# Fitting a helical minibinder to TsaE

A surface rich in alanine offers a binder little to grip: methyl groups make shallow relief and cannot form hydrogen bonds. This was the problem on the bacterial tRNA threonylcarbamoyladenosine biosynthesis protein TsaE, where a largely helical site mixed alanines with larger nonpolar and charged residues.

Target sequence: MHQRRQMEYRIHLSDEAQMCALGEAFALELEPGAVVLLKGDLGSGKTTFAGSVIRGLGCASPVVSPTYTLVEEYITITHLVCHFDLYRLNDPNELEGLGIRDRCDGKRVLLIEWPENGAGALPQAHWEVQIDYADLGRTVCIQGGRPAKAIEAFIAS

Starting binder, 66 residues: MSEATRRALRFLEAMETEDDPNEGRRILAELNEHVREEGSEALEEIRDEYVARMVAFLKRYNARRQ

This is the structural model for those sequences.
């Protein structure tokens, strides 16, 4: 019996190295077709986290911010990845022009920054990541429908 | 244990003992390719150990690059 439970992890990060390590560890949890929403204010670290996830999946190429192109695609050793940045999206209906339905194929991992701008038109998320400023670095909240052993290992080590 | 599992453990050990960040990353890429070629079943016996050791490596690797 498959039973979905909402799991939540809160992680304090003191620097960018920890952000990158967390993103690479999180990549170990991603199955083909996973949809990940990345939330947080401008400059909070969403793009750094997304880039570290893509590198953690085995991408050798430089990761390029999709702020202007709205979407970038990557072929990694283990996955196909689409990285969306919806910051400049004016209307959720514009998502059809980005081909999001074609890319939501159960095989591609979708990393979606600023998902609020696409509200109502996005696929159902498997993971939500919220990055907030904190007094001494960042707090990252990761939510998903199942336990995340790589995140538990990150916290314990 | 299987030969695939033993090979994965040898990659993990090499990765963990490598002091050069670039070489450590290269060994990591070889481990990832090995796991992909053999499938997830190759690591079933050591899944929790594999995850814990990989995460510990990633934290050290990124700290050294700063």
């Amino acid at each position: 019996m498959h039973q979905r439970r909402q799991m939540e992890y809160r992680i304090h990060l003191s620097d960018e190295a920890q952000m990158c390590a967390l993103g690479e560890a999180f990549a170990l949890e991603l199955e083909p077709g996973a949809v990940v929403l990345l939330k947080g204010d401008l400059g909070s670290g969403k793009t750094t986290f997304a880039g570290s996830v893509i590198r953690g999946l085995g991408c050798a190429s430089p990761v390029v911010s999709p702020t202007y192109t709205l979407v970038e695609e990557y072929i990694t050793i283990t996955h196909l990845v689409c990285h969306f940045d919806l910051y400049r999206l004016n209307d959720p209906n514009e998502l059809e022009g980005l081909g999001i339905r074609d890319r939501c194929d159960g095989k591609r991992v979708l990393l979606i920054e600023w998902p609020e701008n696409g509200a109502g038109a996005l696929p159902q998320a498997h993971w939500e990541v919220q990055i907030d400023y904190a007094d001494l670095g960042r707090t990252v909240c990761i939510q998903g429908g199942r336990p995340a052993k790589a995140i538990e290992a990150f916290i314990a080590s | 244990m299987s030969e695939a599992t033993r090979r994965a453990l040898r990659f993990l050990e090499a990765m963990e003992t490598e002091d050069d960040p670039n070489e450590g990353r290269r060994i990591l890429a070889e481990l990832n390719e090995h796991v992909r070629e053999e499938g997830s079943e190759a690591l079933e016996e050591i899944r929790d150990e594999y995850v814990a050791r990989m995460v510990a490596f990633l934290k050290r690797y990124n700290a050294r690059r700063q």

All structures and binding effects here were predicted by computation, not measured. Each candidate was built from and compared with the template, the best design so far, which was initially the starting binder. Substitutions always refer to the binder.

## 1. T5V

T5, in helix 1, had no steady target contact. With valine there, predicted affinity fell, and the complex could not be modelled with confidence. Interface contacts did not explain the loss.

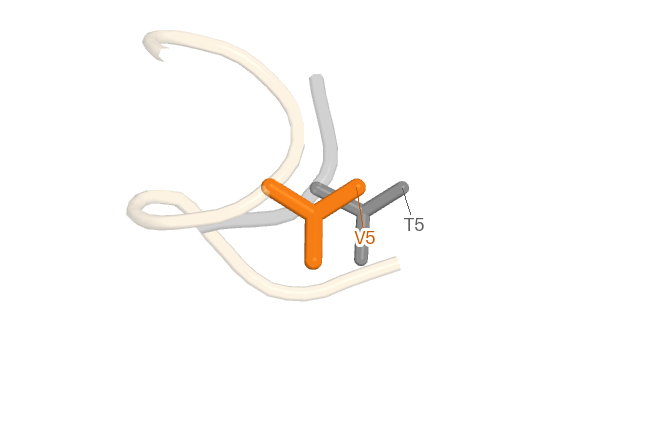
T5V, with no target residue near enough to draw; close-ups show old side chains in gray, new ones in orange and target residues in blue. These views use one predicted model apiece and draw its polar contacts as dashes; the text counts only contacts that most of the models share.

## 2. G24L

G24, in helix 2, also lacked a steady target contact. Leucine was predicted to impair binding severely, and no reliable pose emerged. Its bulk may have disturbed the binder's own packing.

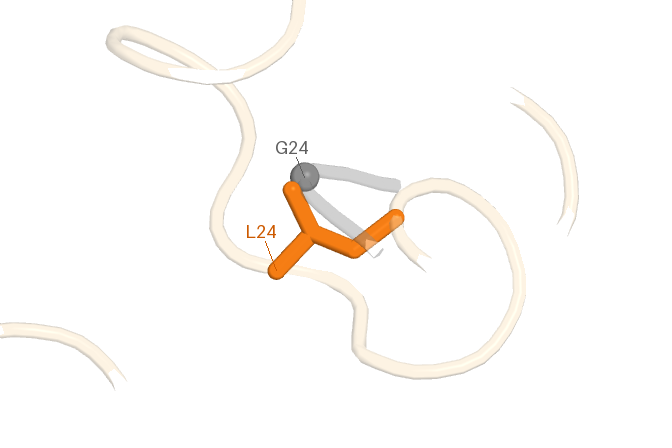
G24L, with no target residue close enough to appear.

## 3. K59E

K59, in helix 3, lay against target F154 and hydrogen-bonded to S157 and to the backbone of both residues. Predicted affinity decreased sharply with glutamate, leaving the placement uncertain. A carboxylate cannot donate hydrogen bonds as lysine does, and the target's nearby C-terminus might have repelled it.

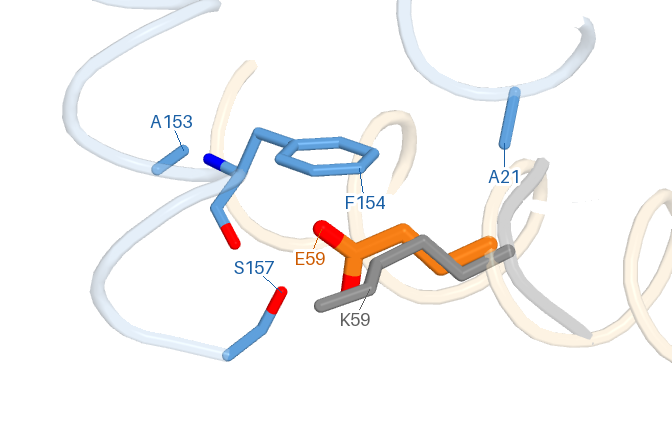
K59E overlaid on the template's pose, near target F154 and S157.

## 4. L58Y

L58, in helix 3, rested against target E24. Tyrosine brought a large fall in predicted affinity. Without a dependable pose, one could only infer that its rigid ring fitted poorly in leucine's space.

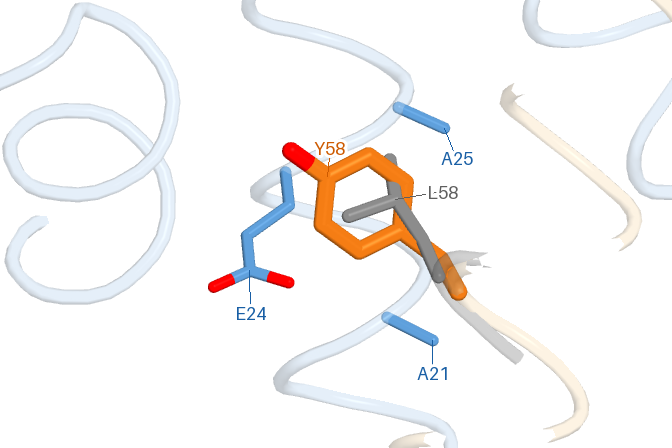
L58Y overlaid on the template's pose, near target A21, E24 and A25.

## 5. N62L and Q66S

N62, in helix 3, touched target A17, C20 and A21 and hydrogen-bonded to E24, while the terminal Q66 touched A17. The pair of substitutions was predicted to impair binding greatly, and gave no trustworthy complex. Leucine could not keep the hydrogen bond, although the shorter serine might also have contributed.

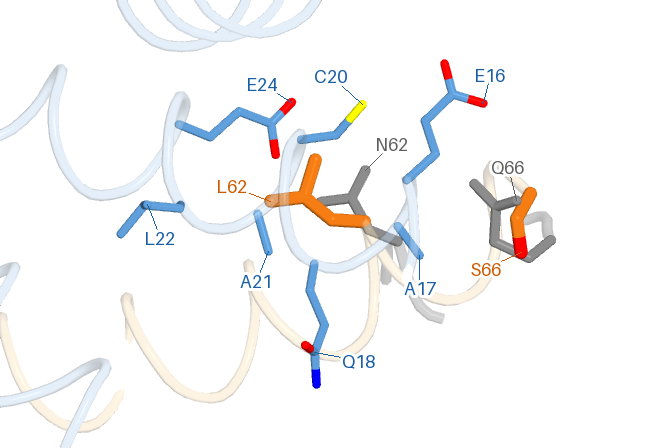
N62L and Q66S overlaid on the template's pose, near target A17, C20, A21 and E24.

## 6. L58E

This candidate put glutamate in place of the leucine lying against target E24. Predicted affinity fell steeply, with no convincing pose. Like charges probably clashed; together with L58Y, this suggested a preference for a moderately sized aliphatic side chain.

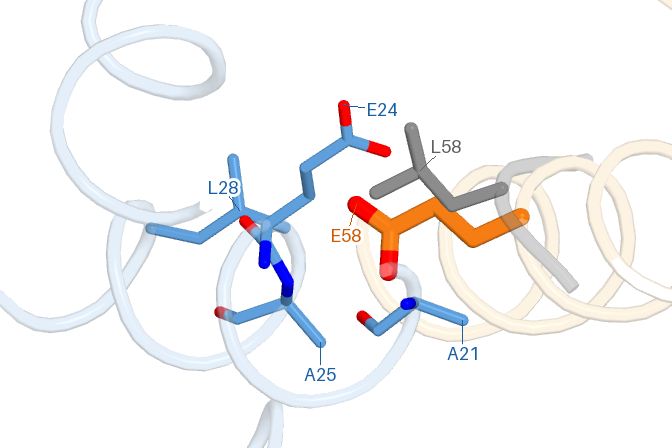
L58E overlaid on the template's pose, near target E24, A25 and L28.

## 7. V55M

V55, in helix 3, nestled among target A25, A150, A153 and F154. Methionine caused a large decrease in predicted affinity, and the binder could not be placed reliably. Though still nonpolar, it was probably too long for this shallow hollow.

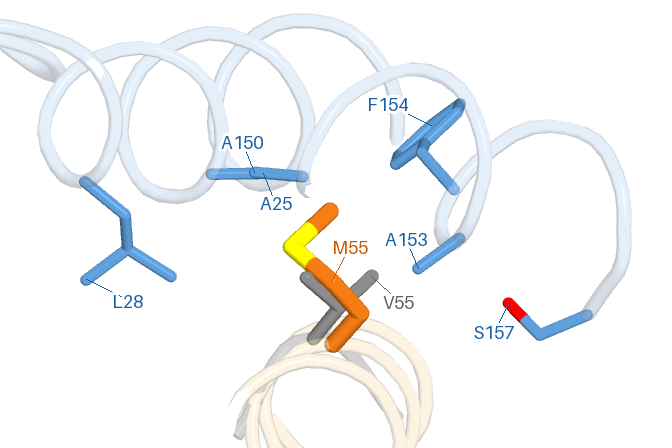
V55M overlaid on the template's pose, near target A25, A150, A153 and F154.

## 8. A52R and K59Y

A52, in helix 3, only grazed target A153, whereas K59 bonded to F154 and S157. Predicted affinity decreased greatly with both replaced, and the pose was unresolved. Losing lysine's amino group was a plausible cause, but this pairing could not apportion the effect.

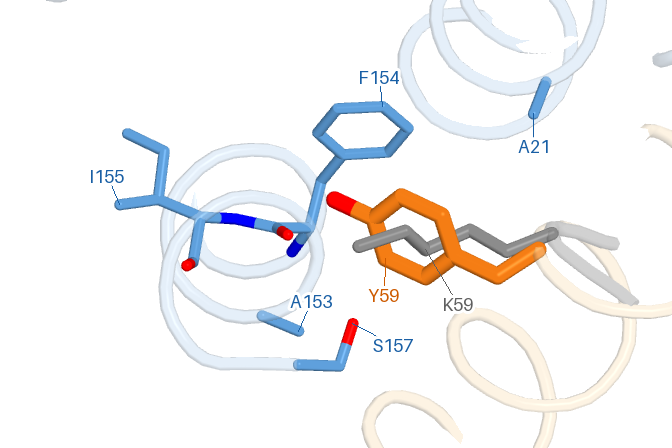
K59Y overlaid on the template's pose, near target A153, F154 and S157.

## 9. A52R

Here the alanine brushing target A153 became arginine while K59 stayed. This alone was predicted to impair binding severely, again without a credible pose. There may have been little room for a long, charged side chain. The preceding result therefore could not be pinned on tyrosine.

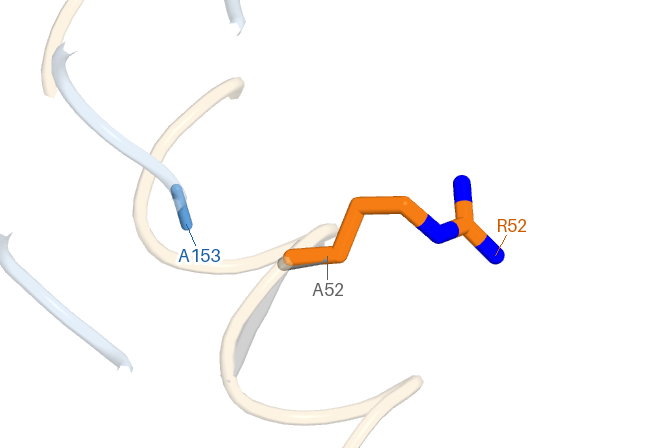
A52R overlaid on the template's pose, beside target A153.

## 10. R6K and M54F

R6, in helix 1, had no steady target contact, and M54, in helix 3, touched target L28. Predicted affinity fell a long way. Both substitutions preserved broad chemical character, and with no reliable structure, the contacts offered no explanation.

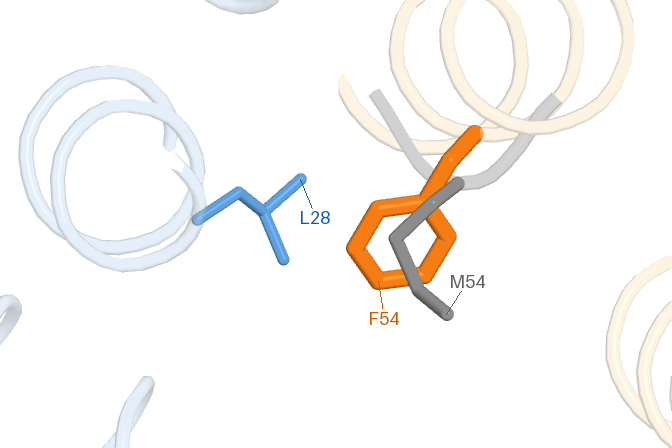
M54F overlaid on the template's pose, beside target L28.

## 11. V51D and V55N

In helix 3, V51 covered target A150, and V55 occupied the adjoining hollow. Making both polar decreased predicted affinity sharply and left the arrangement in doubt. Burying polar groups against alanines would likely cost hydration without supplying replacement hydrogen bonds.

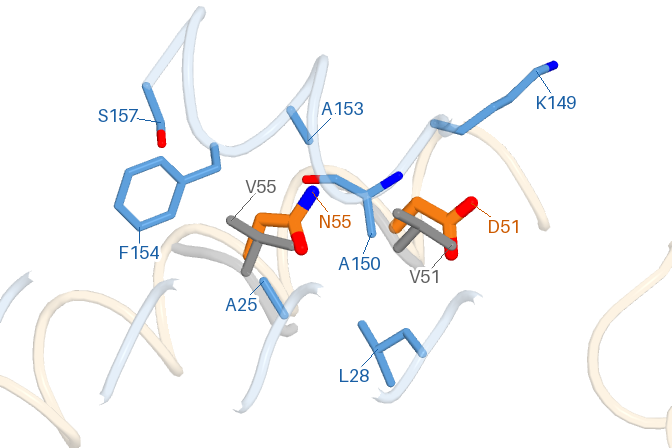
V51D and V55N overlaid on the template's pose, near target A25, A150, A153 and F154.

## 12. D48P and N62A

D48, in helix 3, formed a salt bridge with target K149, and N62 bonded to E24 beside A17, C20 and A21. Predicted affinity decreased. P48 had no steady target contact, and A62 retained only A17. Binder L58 gained contact with target A25, and Q66 exchanged packing on A17 for a hydrogen bond to D15. These gains apparently did not offset the losses at 48 and 62, or any helix strain from proline.

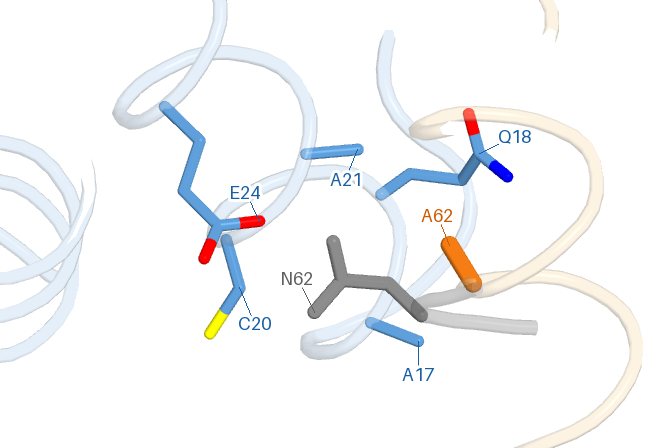
N62A, with target A17, C20, A21 and E24.

## 13. K59Q

Glutamine replaced the lysine that bonded to target F154 and S157. It was predicted to impair binding heavily, and no pose was well supported. Since glutamine can donate hydrogen bonds, lysine's reach or positive charge probably mattered too.

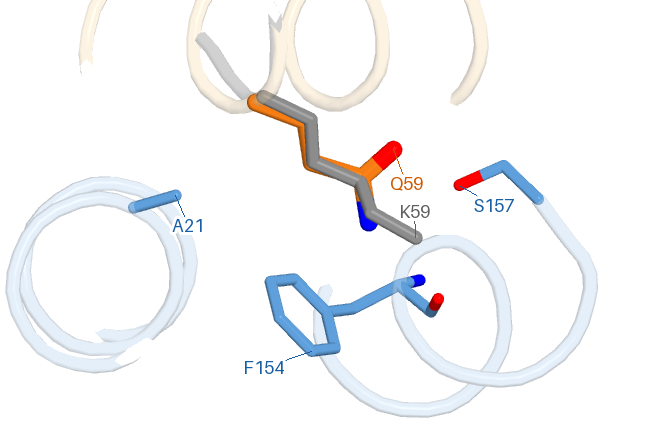
K59Q overlaid on the template's pose, near target A21, F154 and S157.

## 14. N62H

Histidine replaced the asparagine that touched target A17, C20 and A21 and bonded to E24. Predicted affinity rose greatly, and this candidate became the template. H62 kept all those contacts. Elsewhere, binder V51 gained contact with target K149, and R36 traded packing on I77 for a hydrogen bond to the T78 backbone. The imidazole ring plausibly covered the flat patch more fully while still bonding to E24, something neither leucine nor alanine could do.

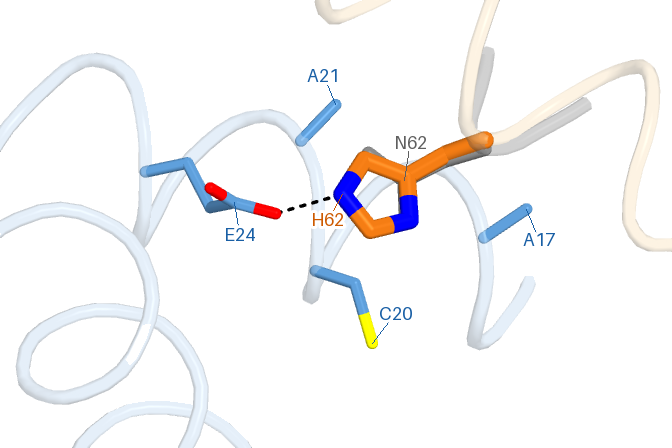
N62H, with target A17, C20, A21 and E24.

## 15. R7K and M54F

R7, in helix 1, had no steady target contact, while M54 lay on target L28. The pair was predicted to improve binding and joined H62 in the template. K7 made no steady contact either, and F54 stayed on target L28. Binder L28 now also met target L28, and R25 touched G56, while R36 lost its contacts with T78, and V51 its contact with K149.

Better nonpolar packing was a possible reason, but neither substitution was isolated. M54F had also appeared in candidate 10, with R6K and without H62, so its effect could not be judged apart from its context.

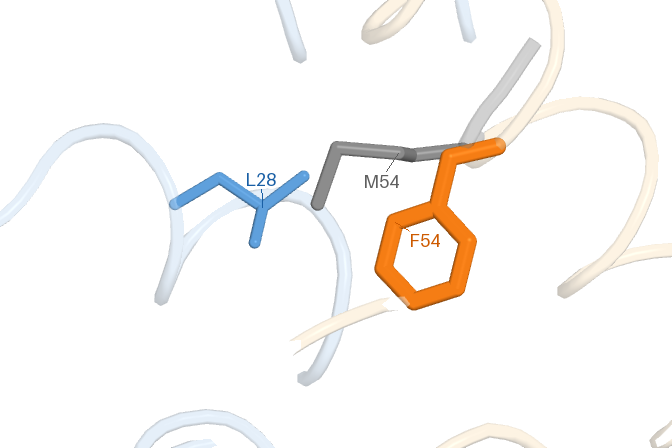
M54F, beside target L28.

## 16. V55A and K59Q

V55 still sat among target A25, A150, A153 and F154, and K59 still engaged F154 and S157. Replacing both made predicted affinity fall sharply, with no dependable pose. Alanine may have underfilled the hollow, but K59Q alone had been enough for a large loss on the earlier template.

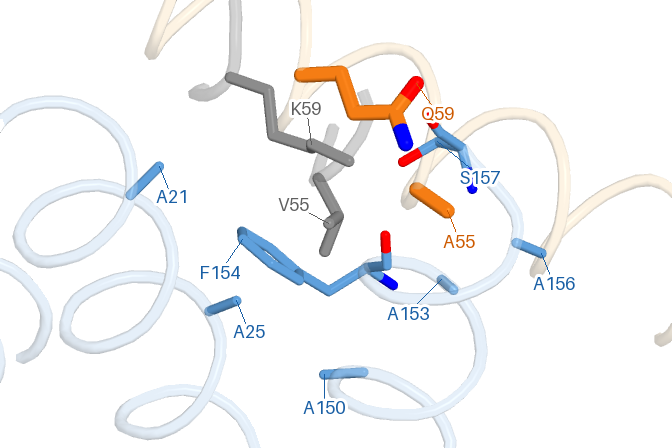
V55A and K59Q overlaid on the template's pose, near target A25, A150, A153, F154 and S157.

## 17. D48E

D48 lay against target K149 and formed a salt bridge with it. Glutamate produced a large decrease in predicted affinity and an uncertain placement. Charge was conserved, so the extra methylene may have spoiled the geometry.

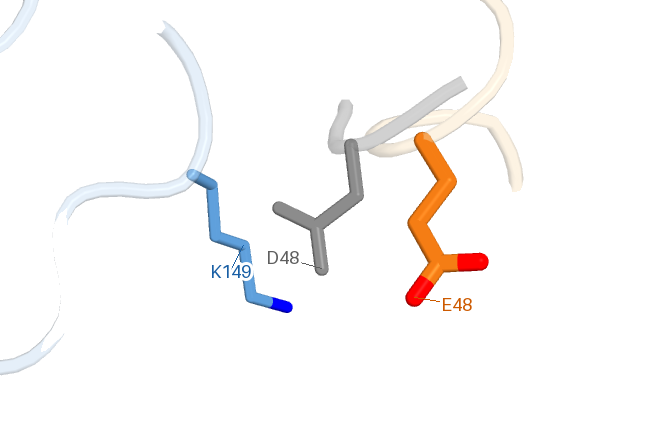
D48E, beside target K149.

## 18. R25S and F54W

R25, in helix 2, formed a salt bridge with target E24 and touched G56; F54 covered target L28. Together, the substitutions were predicted to impair binding greatly. S25 hydrogen-bonded to the G56 backbone, W54 stayed on target L28, and binder R26 gained contact with I77. The lost salt bridge was a likely cause, though tryptophan's bulk could not be excluded.

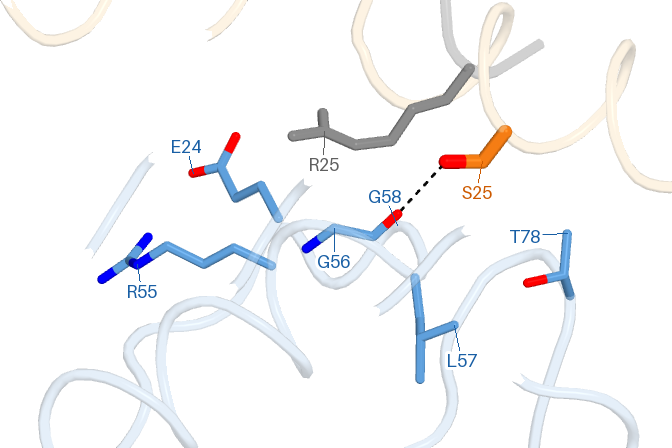
R25S, with target E24, R55 and G56 among the surrounding residues.

## What this target wants from a binder

The best design was candidate 15, carrying R7K, M54F and N62H. Its interface was modelled confidently, and its predicted affinity was far above that of the starting binder.

Final sequence: MSEATRKALRFLEAMETEDDPNEGRRILAELNEHVREEGSEALEEIRDEYVARFVAFLKRYHARRQ

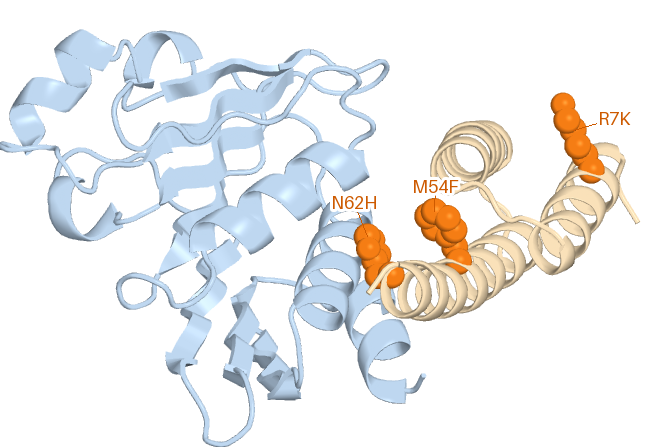
The final complex, with the target pale blue, the binder pale orange and side chains that differ from the start as orange spheres.

The predictions favored a compact nonpolar face on binder helix 3: V51 on target A150, V55 among A25, A150, A153 and F154, L58 against E24, and a small residue at 52. Binder F54 and L28 covered target L28, although phenylalanine's own benefit remained unproven.

Around that face, they favored precisely sized polar side chains. Histidine at 62, the clearest gain, combined packing on target A17, C20 and A21 with a hydrogen bond to E24. Binder R25 also paired with target E24, D48 paired with K149, K59 bonded to F154 and S157, and Q66 reached D15 and A17.

The predictions argued against extra bulk at binder positions 24, 52, 55 and 58, an acid at 58, a longer acid at 48, and replacing K59. Less directly, since the substitutions came in pairs, they disfavored polar residues at 51 and 55 and giving up either polar link to target E24.